# Designing a minibinder for the Neisseria adhesin NhhA

The starting design is a 66-residue, three-helix minibinder lying across a β-sheet of NhhA, an autotransporter adhesin from Neisseria. Nothing here comes from an assay: the structures and all effects on binding are model predictions.

Target sequence: MKDGKDGKDGKDADGTFGLVDETGTTDGSISKQLNNTIQIKGDAGTKVQVFDKATGKTSEKEVQNIFVKKDGDALKVSLNPDLTVNSVTTNELKAGPVTINQGGIDAGNTTIKNVAPGKNGTDAVNVDQLNQKFGDVNSNVNKVDNNARAGVAQALATAGLPQAYLPGKSMLAIGGGHYRGETGYAVGFSSISDGGNWIIKGTASGNSRGHFGATAAVGYQW

Starting binder: SEYKNGILLFLSMAKLNKELVKDSNPEAGKAYEEIIEIVKRHIADPDSKPNDIIEEIAEVILRAPN

In silico complex, binder last:
Amino acid sequence: MKDGKDGKDGKDADGTFGLVDETGTTDGSISKQLNNTIQIKGDAGTKVQVFDKATGKTSEKEVQNIFVKKDGDALKVSLNPDLTVNSVTTNELKAGPVTINQGGIDAGNTTIKNVAPGKNGTDAVNVDQLNQKFGDVNSNVNKVDNNARAGVAQALATAGLPQAYLPGKSMLAIGGGHYRGETGYAVGFSSISDGGNWIIKGTASGNSRGHFGATAAVGYQW
Amino acid sequence: SEYKNGILLFLSMAKLNKELVKDSNPEAGKAYEEIIEIVKRHIADPDSKPNDIIEEIAEVILRAPN
């Protein structure tokens, strides 16, 4: 300001100006004579926690997110385009096609990579987990199919057994069956009463899977 | 067990067939008695398997007289 150069003192000789921080207090203020400068600094030396993938650990590092640089007749305050911070609180985060907000995560039709195998009921599953479970299911389905085929082969062996046809006679019978790669075995016996009216029959059967079946039957004819 | 229940059913029918024919067809009765003894052994054997009993009964059938 003009003054004090005309032999008047006071304001020119006392010429100071000040800045104050957001506290607005004497402790948050600086004052300089008008022929000096006040330094406005960025945030160099800011300490943040950074995951170091080479060590697999989080460690403290010093970074600078805010720069203050001369740009012509002005001071340019700029943001580091590669921000490094401990946390971000926001209503929405956009990273390319990915959006994270109150509604959850929209992956924007992109894959989510490096998903660890889920363990708890609310965890995500990965493709390897799904393939393993489908492999287990397919193995179980094949076992059920083979057991069913063996049962049919066993039933064919039993159904093919002959029986006694003459009054007062008995028959012992052996049968085999084959169905879709599985083999069945059956033995049986039957007897007809002397009057020819009653027939009594029993069978036992097995298959290539080691299963067992039995039948009992009584018939009356006239 | 499931296997043992099926064997008991088979045993019951073999006994019934034996009683039906024991006086009128002694040769058939003898075959039924042999089957009954085979089945009783497999009932008493905790290690018995289905194909073992089928094989033993098949051997009785293969030795049956002409």

Binder helix 1 lays L9, F10 and M13 over a patch that includes target F189, G202, A204 and A216, while Y3 and I7 meet target F212. Helix 3 covers target L172, I174 and V187. Binder N17 and Y32 hydrogen-bond to target S191, and binder S24 to target D194.

Each variant is compared with the parent sequence, the best design so far. Below, residues numbered up to 66 are the binder's, and higher numbers are the target's.

## 1. What does N17L/S24G/Y32L do to the polar contacts?

The predicted loss is large, and the model finds no reliable way to seat the binder. The mutations remove the side chains that hydrogen-bond to S170, S190, S191 and D194, along with an aromatic ring against F189. Their individual effects cannot be separated.

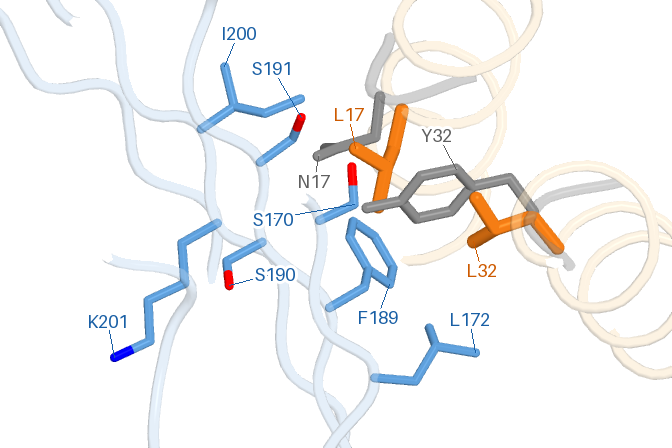
N17L and Y32L near target S170, F189 and S191, with old side chains gray, new ones orange and target residues blue. Each close-up shows one of several predicted models, with close polar atoms joined by dashes; only those that persist from model to model count as bonds in the text.

## 2. How does L9W/F10D/I61V fare on the sheet?

It ranks far lower, with no dependable binding mode. Aspartate puts a charge where F10 covers F189 and G202 through A204, a plausible penalty. Tryptophan could also crowd A214 through A216, and valine offers less reach toward L172 and V187.

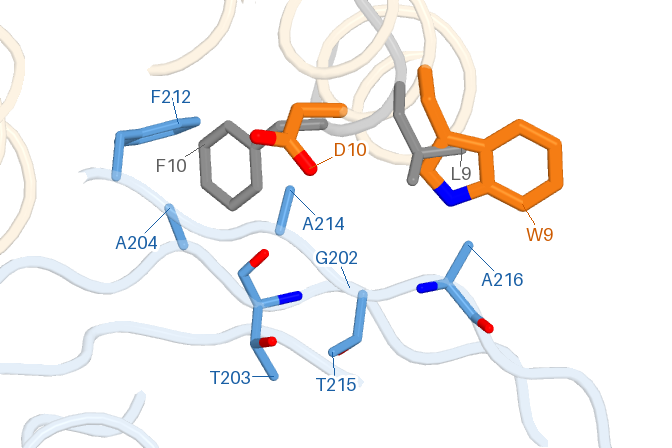
F10D and L9W, laid onto the earlier design's pose, near target G202, A204, A214 and A216.

## 3. What follows from I7L/D52E/P65A in helices 1 and 3?

This variant is expected to help and becomes the parent sequence. L7 meets F212 as isoleucine does, positions 52 and 65 have no lasting target contact, and P50 loses G210. The contacts do not explain the gain, though all three new residues generally suit helices better.

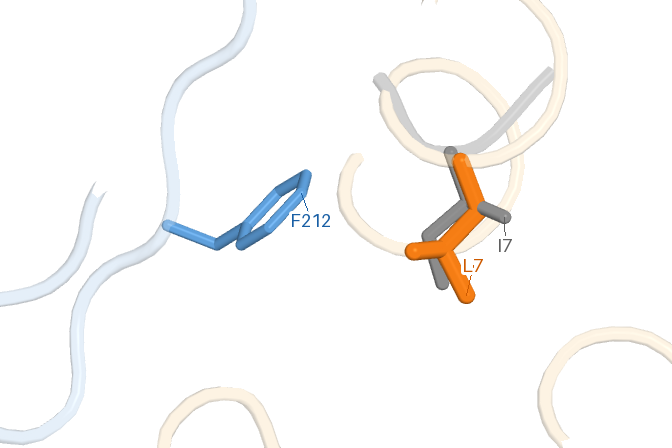
I7L beside target F212.

## 4. What does the added hydroxyl of F10Y do?

It is expected to hurt. Tyrosine touches the same F189, G202, T203 and A204, but makes no hydrogen bond to the target. Burying an unpaired hydroxyl on this largely nonpolar patch is the likely cost.

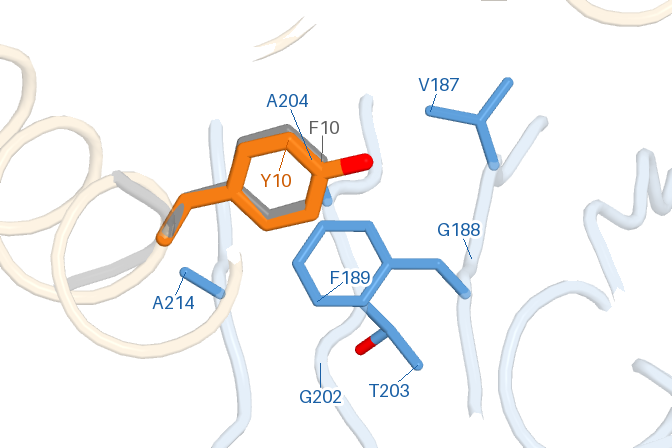
F10Y over target F189, G202, T203 and A204.

## 5. How does Y3E/P50E/I53Y play out around F212?

The result is a large predicted loss. Y53 gains packing on F212, but E3 only grazes that ring, E50 loses H211, and L9 loses A214 and T215. Glutamates are probably poor substitutes for the rings of tyrosine and proline around an aromatic side chain.

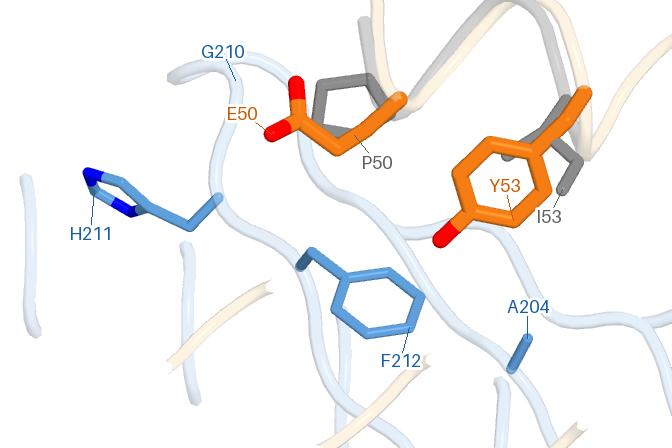
P50E and I53Y near target H211 and F212.

## 6. What happens with F10Y/Y32L/I61M, one mutation per helix?

The variant ranks far lower. Y10 and I35 both lose F189, and M61 loses V187. L32 still reaches F189 but cannot keep tyrosine's hydrogen bonds. F10Y already ranks lower alone, and the deeper drop suggests that the other changes further loosen the central packing.

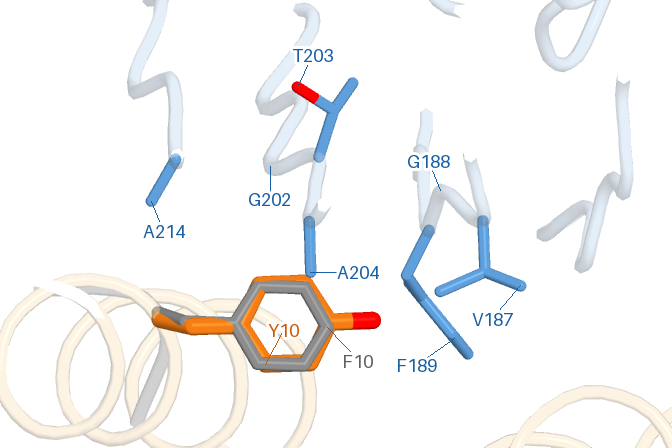
F10Y near target V187, F189, G202 and A204.

## 7. Does I38T in helix 2 make a difference?

It brings a predicted gain and joins the parent sequence. Neither isoleucine nor the smaller, more polar threonine steadily touches the target, and I61 loses A173. The contacts offer no explanation; the effect may arise within the binder.

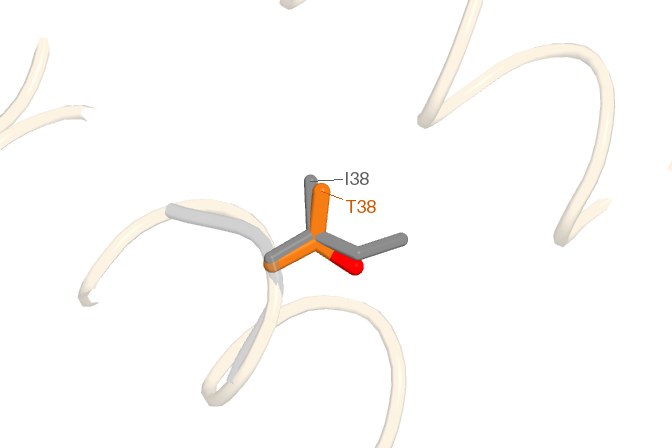
I38T, with no target residue close enough to be drawn.

## 8. What comes of F10L/A14F/N25T in helix 1 and the next loop?

A large loss is predicted. L10 keeps only A204, while F14 reaches just F189, which alanine already touches. T25 loses a faint contact with G168 through S170. Although I35 gains L172, L9, M13 and N17 each give up a contact. A ring at 14 apparently cannot replace the one at 10.

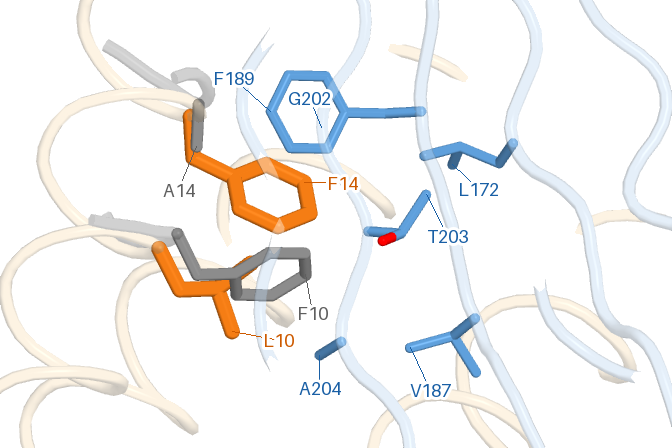
F10L and A14F near target F189, G202 and A204.

## 9. What is the effect of A58S in helix 3?

The ranking is essentially unchanged, so the parent sequence keeps alanine. Serine sits against I174 just as alanine does, suggesting room for a small hydroxyl but no reward for it.

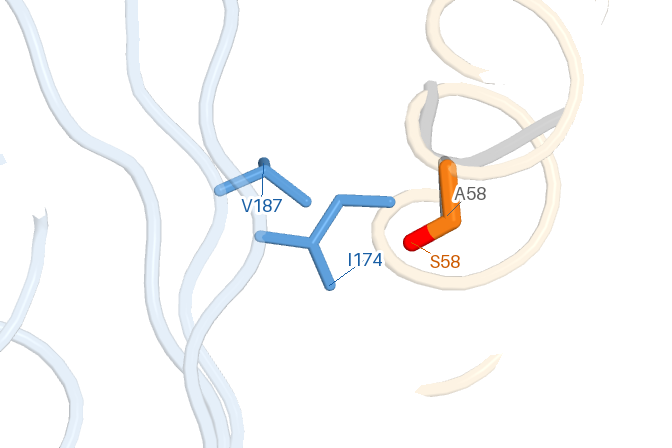
A58S beside target I174 and V187.

## 10. How does L7A/F10R/S24T compare?

It ranks far lower, and the binder can no longer be placed with confidence. Alanine shortens a side chain that meets F212, and threonine adds a branch at the partner of D194. Arginine is the likeliest problem, since it brings charge to a patch where even tyrosine is disfavored, but it is not tested alone.

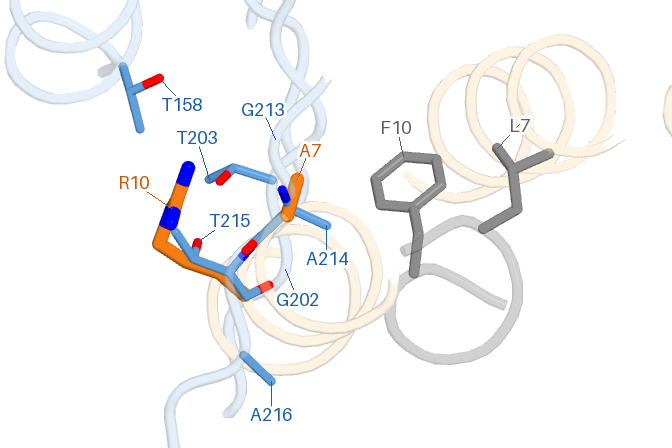
F10R and L7A, laid onto the earlier design's pose, near target G202, T203 and A214.

## 11. What does G6A/M13Q/A14T do along helix 1?

This combination is expected to hurt badly. Yet A6 and I54 gain packing on F212, Q13 adds K201 to methionine's contacts, and T14 keeps F189. Meanwhile L9 loses T215, and N17 loses its bond to the S191 backbone. Polar groups against F189 may cost more than the added contacts return.

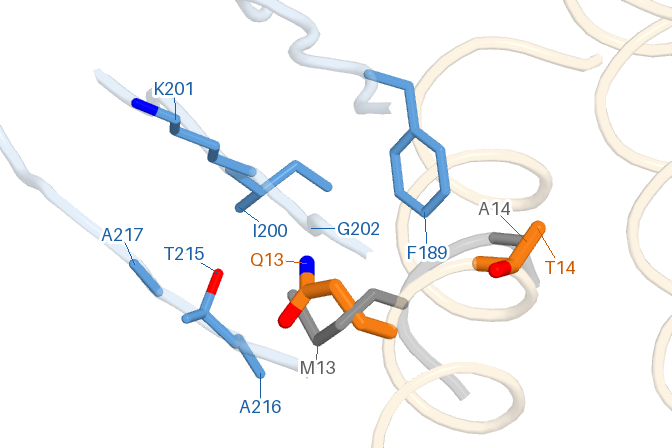
M13Q and A14T near target F189, K201, G202 and A216.

## 12. What does removing a hydroxyl with Y32F do?

The predicted effect is about neutral, and tyrosine stays. F32 gives up the hydrogen bonds to S170, S190 and S191, but still rests on S170 and F189 and adds L172. Either those bonds contribute little or the new packing offsets them. Both variants with L32 rank far lower, hinting that the ring matters, though each carries other mutations.

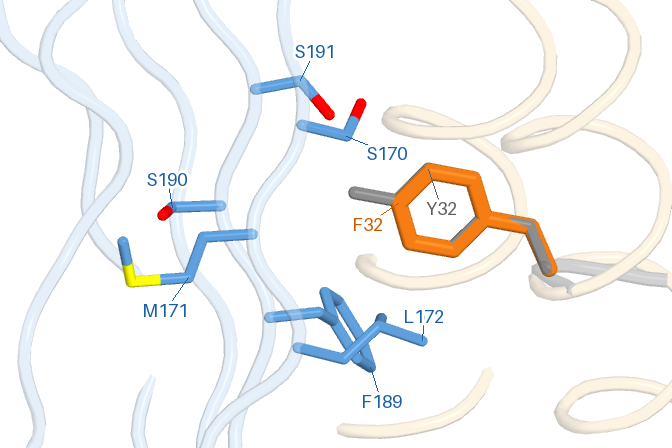
Y32F near target S170, L172, F189 and S191.

## 13. Where does N17G/N25Q/I53L rank?

It ranks higher and becomes the parent sequence. Where N25 only brushes the target, the longer Q25 packs on G168 and K169 and hydrogen-bonds to the S170 side chain and the backbones of G168, S170 and I192. L53 also settles against F212, which isoleucine scarcely reaches.

In exchange, G17 gives up asparagine's bonds to S191 and most of its packing, and Y32 loses S170 and S190. The new contacts plausibly outweigh these losses, but no single mutation can take the credit.

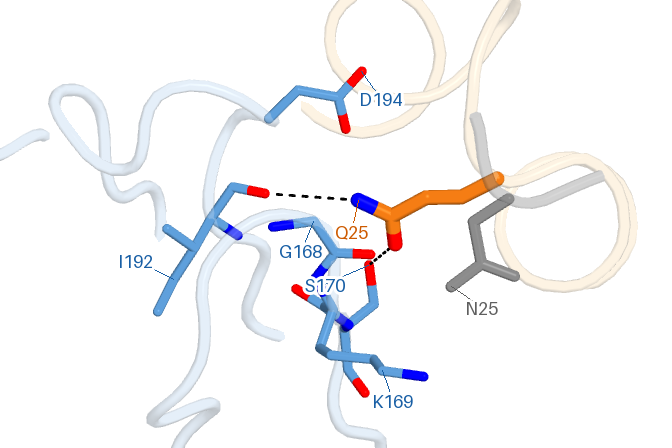
N25Q near target G168, K169, S170 and I192.

## 14. What happens around the loop with V21I/Q25N/A28L?

The outcome is a predicted loss. N25 has no steady hold on the target, and S24 loses its bond to D194. L28 adds packing on S170 and L172, while I21 remains as marginal as valine. This fits the idea that the amide at 25 needs glutamine's extra reach.

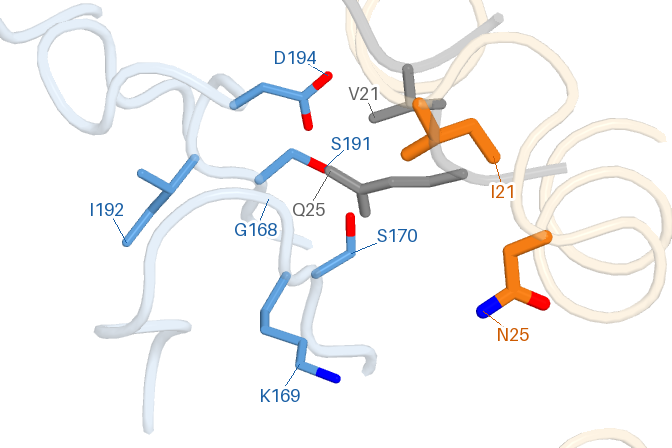
Q25N and V21I near target G168, S170, S191 and I192.

## 15. How does L20V/L53T/I54W fare in helices 1 and 3?

It ranks lower. The shorter V20 hardly reaches S191, S193 and I200, and T53 loses F212. W54 keeps Y185 and V187 but trades S205 and F212 for A186 and G206, while P50 loses H211. The extra bulk apparently fails to make up for thinner packing elsewhere.

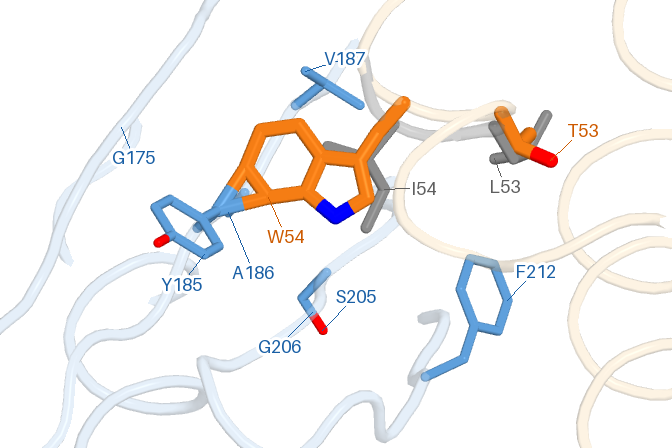
I54W and L53T near target Y185, V187 and F212.

## 16. What does I35W/L53M/I57Y do against the sheet?

It is expected to hurt substantially, despite new contacts. W35 packs more fully on L172 and F189, M53 keeps F212, and Y57 hydrogen-bonds to the G188 backbone. However, I61 trades V187 for A173, L20 loses S193, and P50 loses H211. The large rings may be pushing their neighbors out of place.

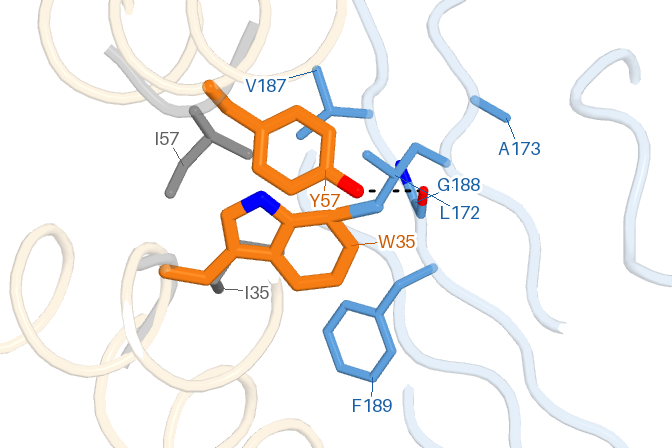
I57Y and I35W near target L172, V187, G188 and F189.

## What the predictions favor

The best design comes from variant 13 and carries I7L/N17G/N25Q/I38T/D52E/I53L/P65A. It ranks far above the start, with a confidently modelled interface.

Final binder: SEYKNGLLLFLSMAKLGKELVKDSQPEAGKAYEEIIETVKRHIADPDSKPNELIEEIAEVILRAAN

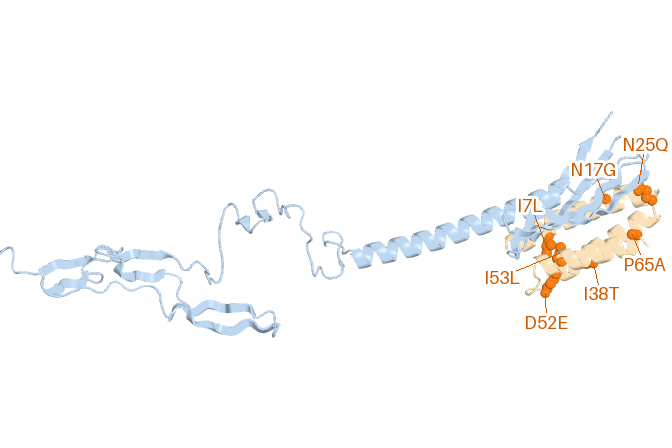
The final complex, with the target pale blue, the binder pale orange and side chains that differ from the start as orange spheres.

The predictions favor nonpolar coverage of the sheet. The clearest preference is phenylalanine at binder position 10, over target F189 and G202 through A204, flanked by L9, M13 and a small A14. Binder Y3, L7, P50, L53 and I54 surround target F212, while I57, I61 and L62 cover the patch around L172, I174 and V187. Position 32 accepts either tyrosine or phenylalanine against F189, and 58 accepts alanine or serine.

Polar contacts appear most useful near the target's loop and strand ends, where binder Q25 reaches the backbone and S24 meets D194. Away from the interface, threonine is favored over isoleucine at 38.

The changes to avoid, mostly inferred from combined mutations, are polar or charged groups at 10, polar residues at 13 and 14, glutamates around F212, shorter side chains at 20 and 25, and bulky rings at 35, 54 and 57.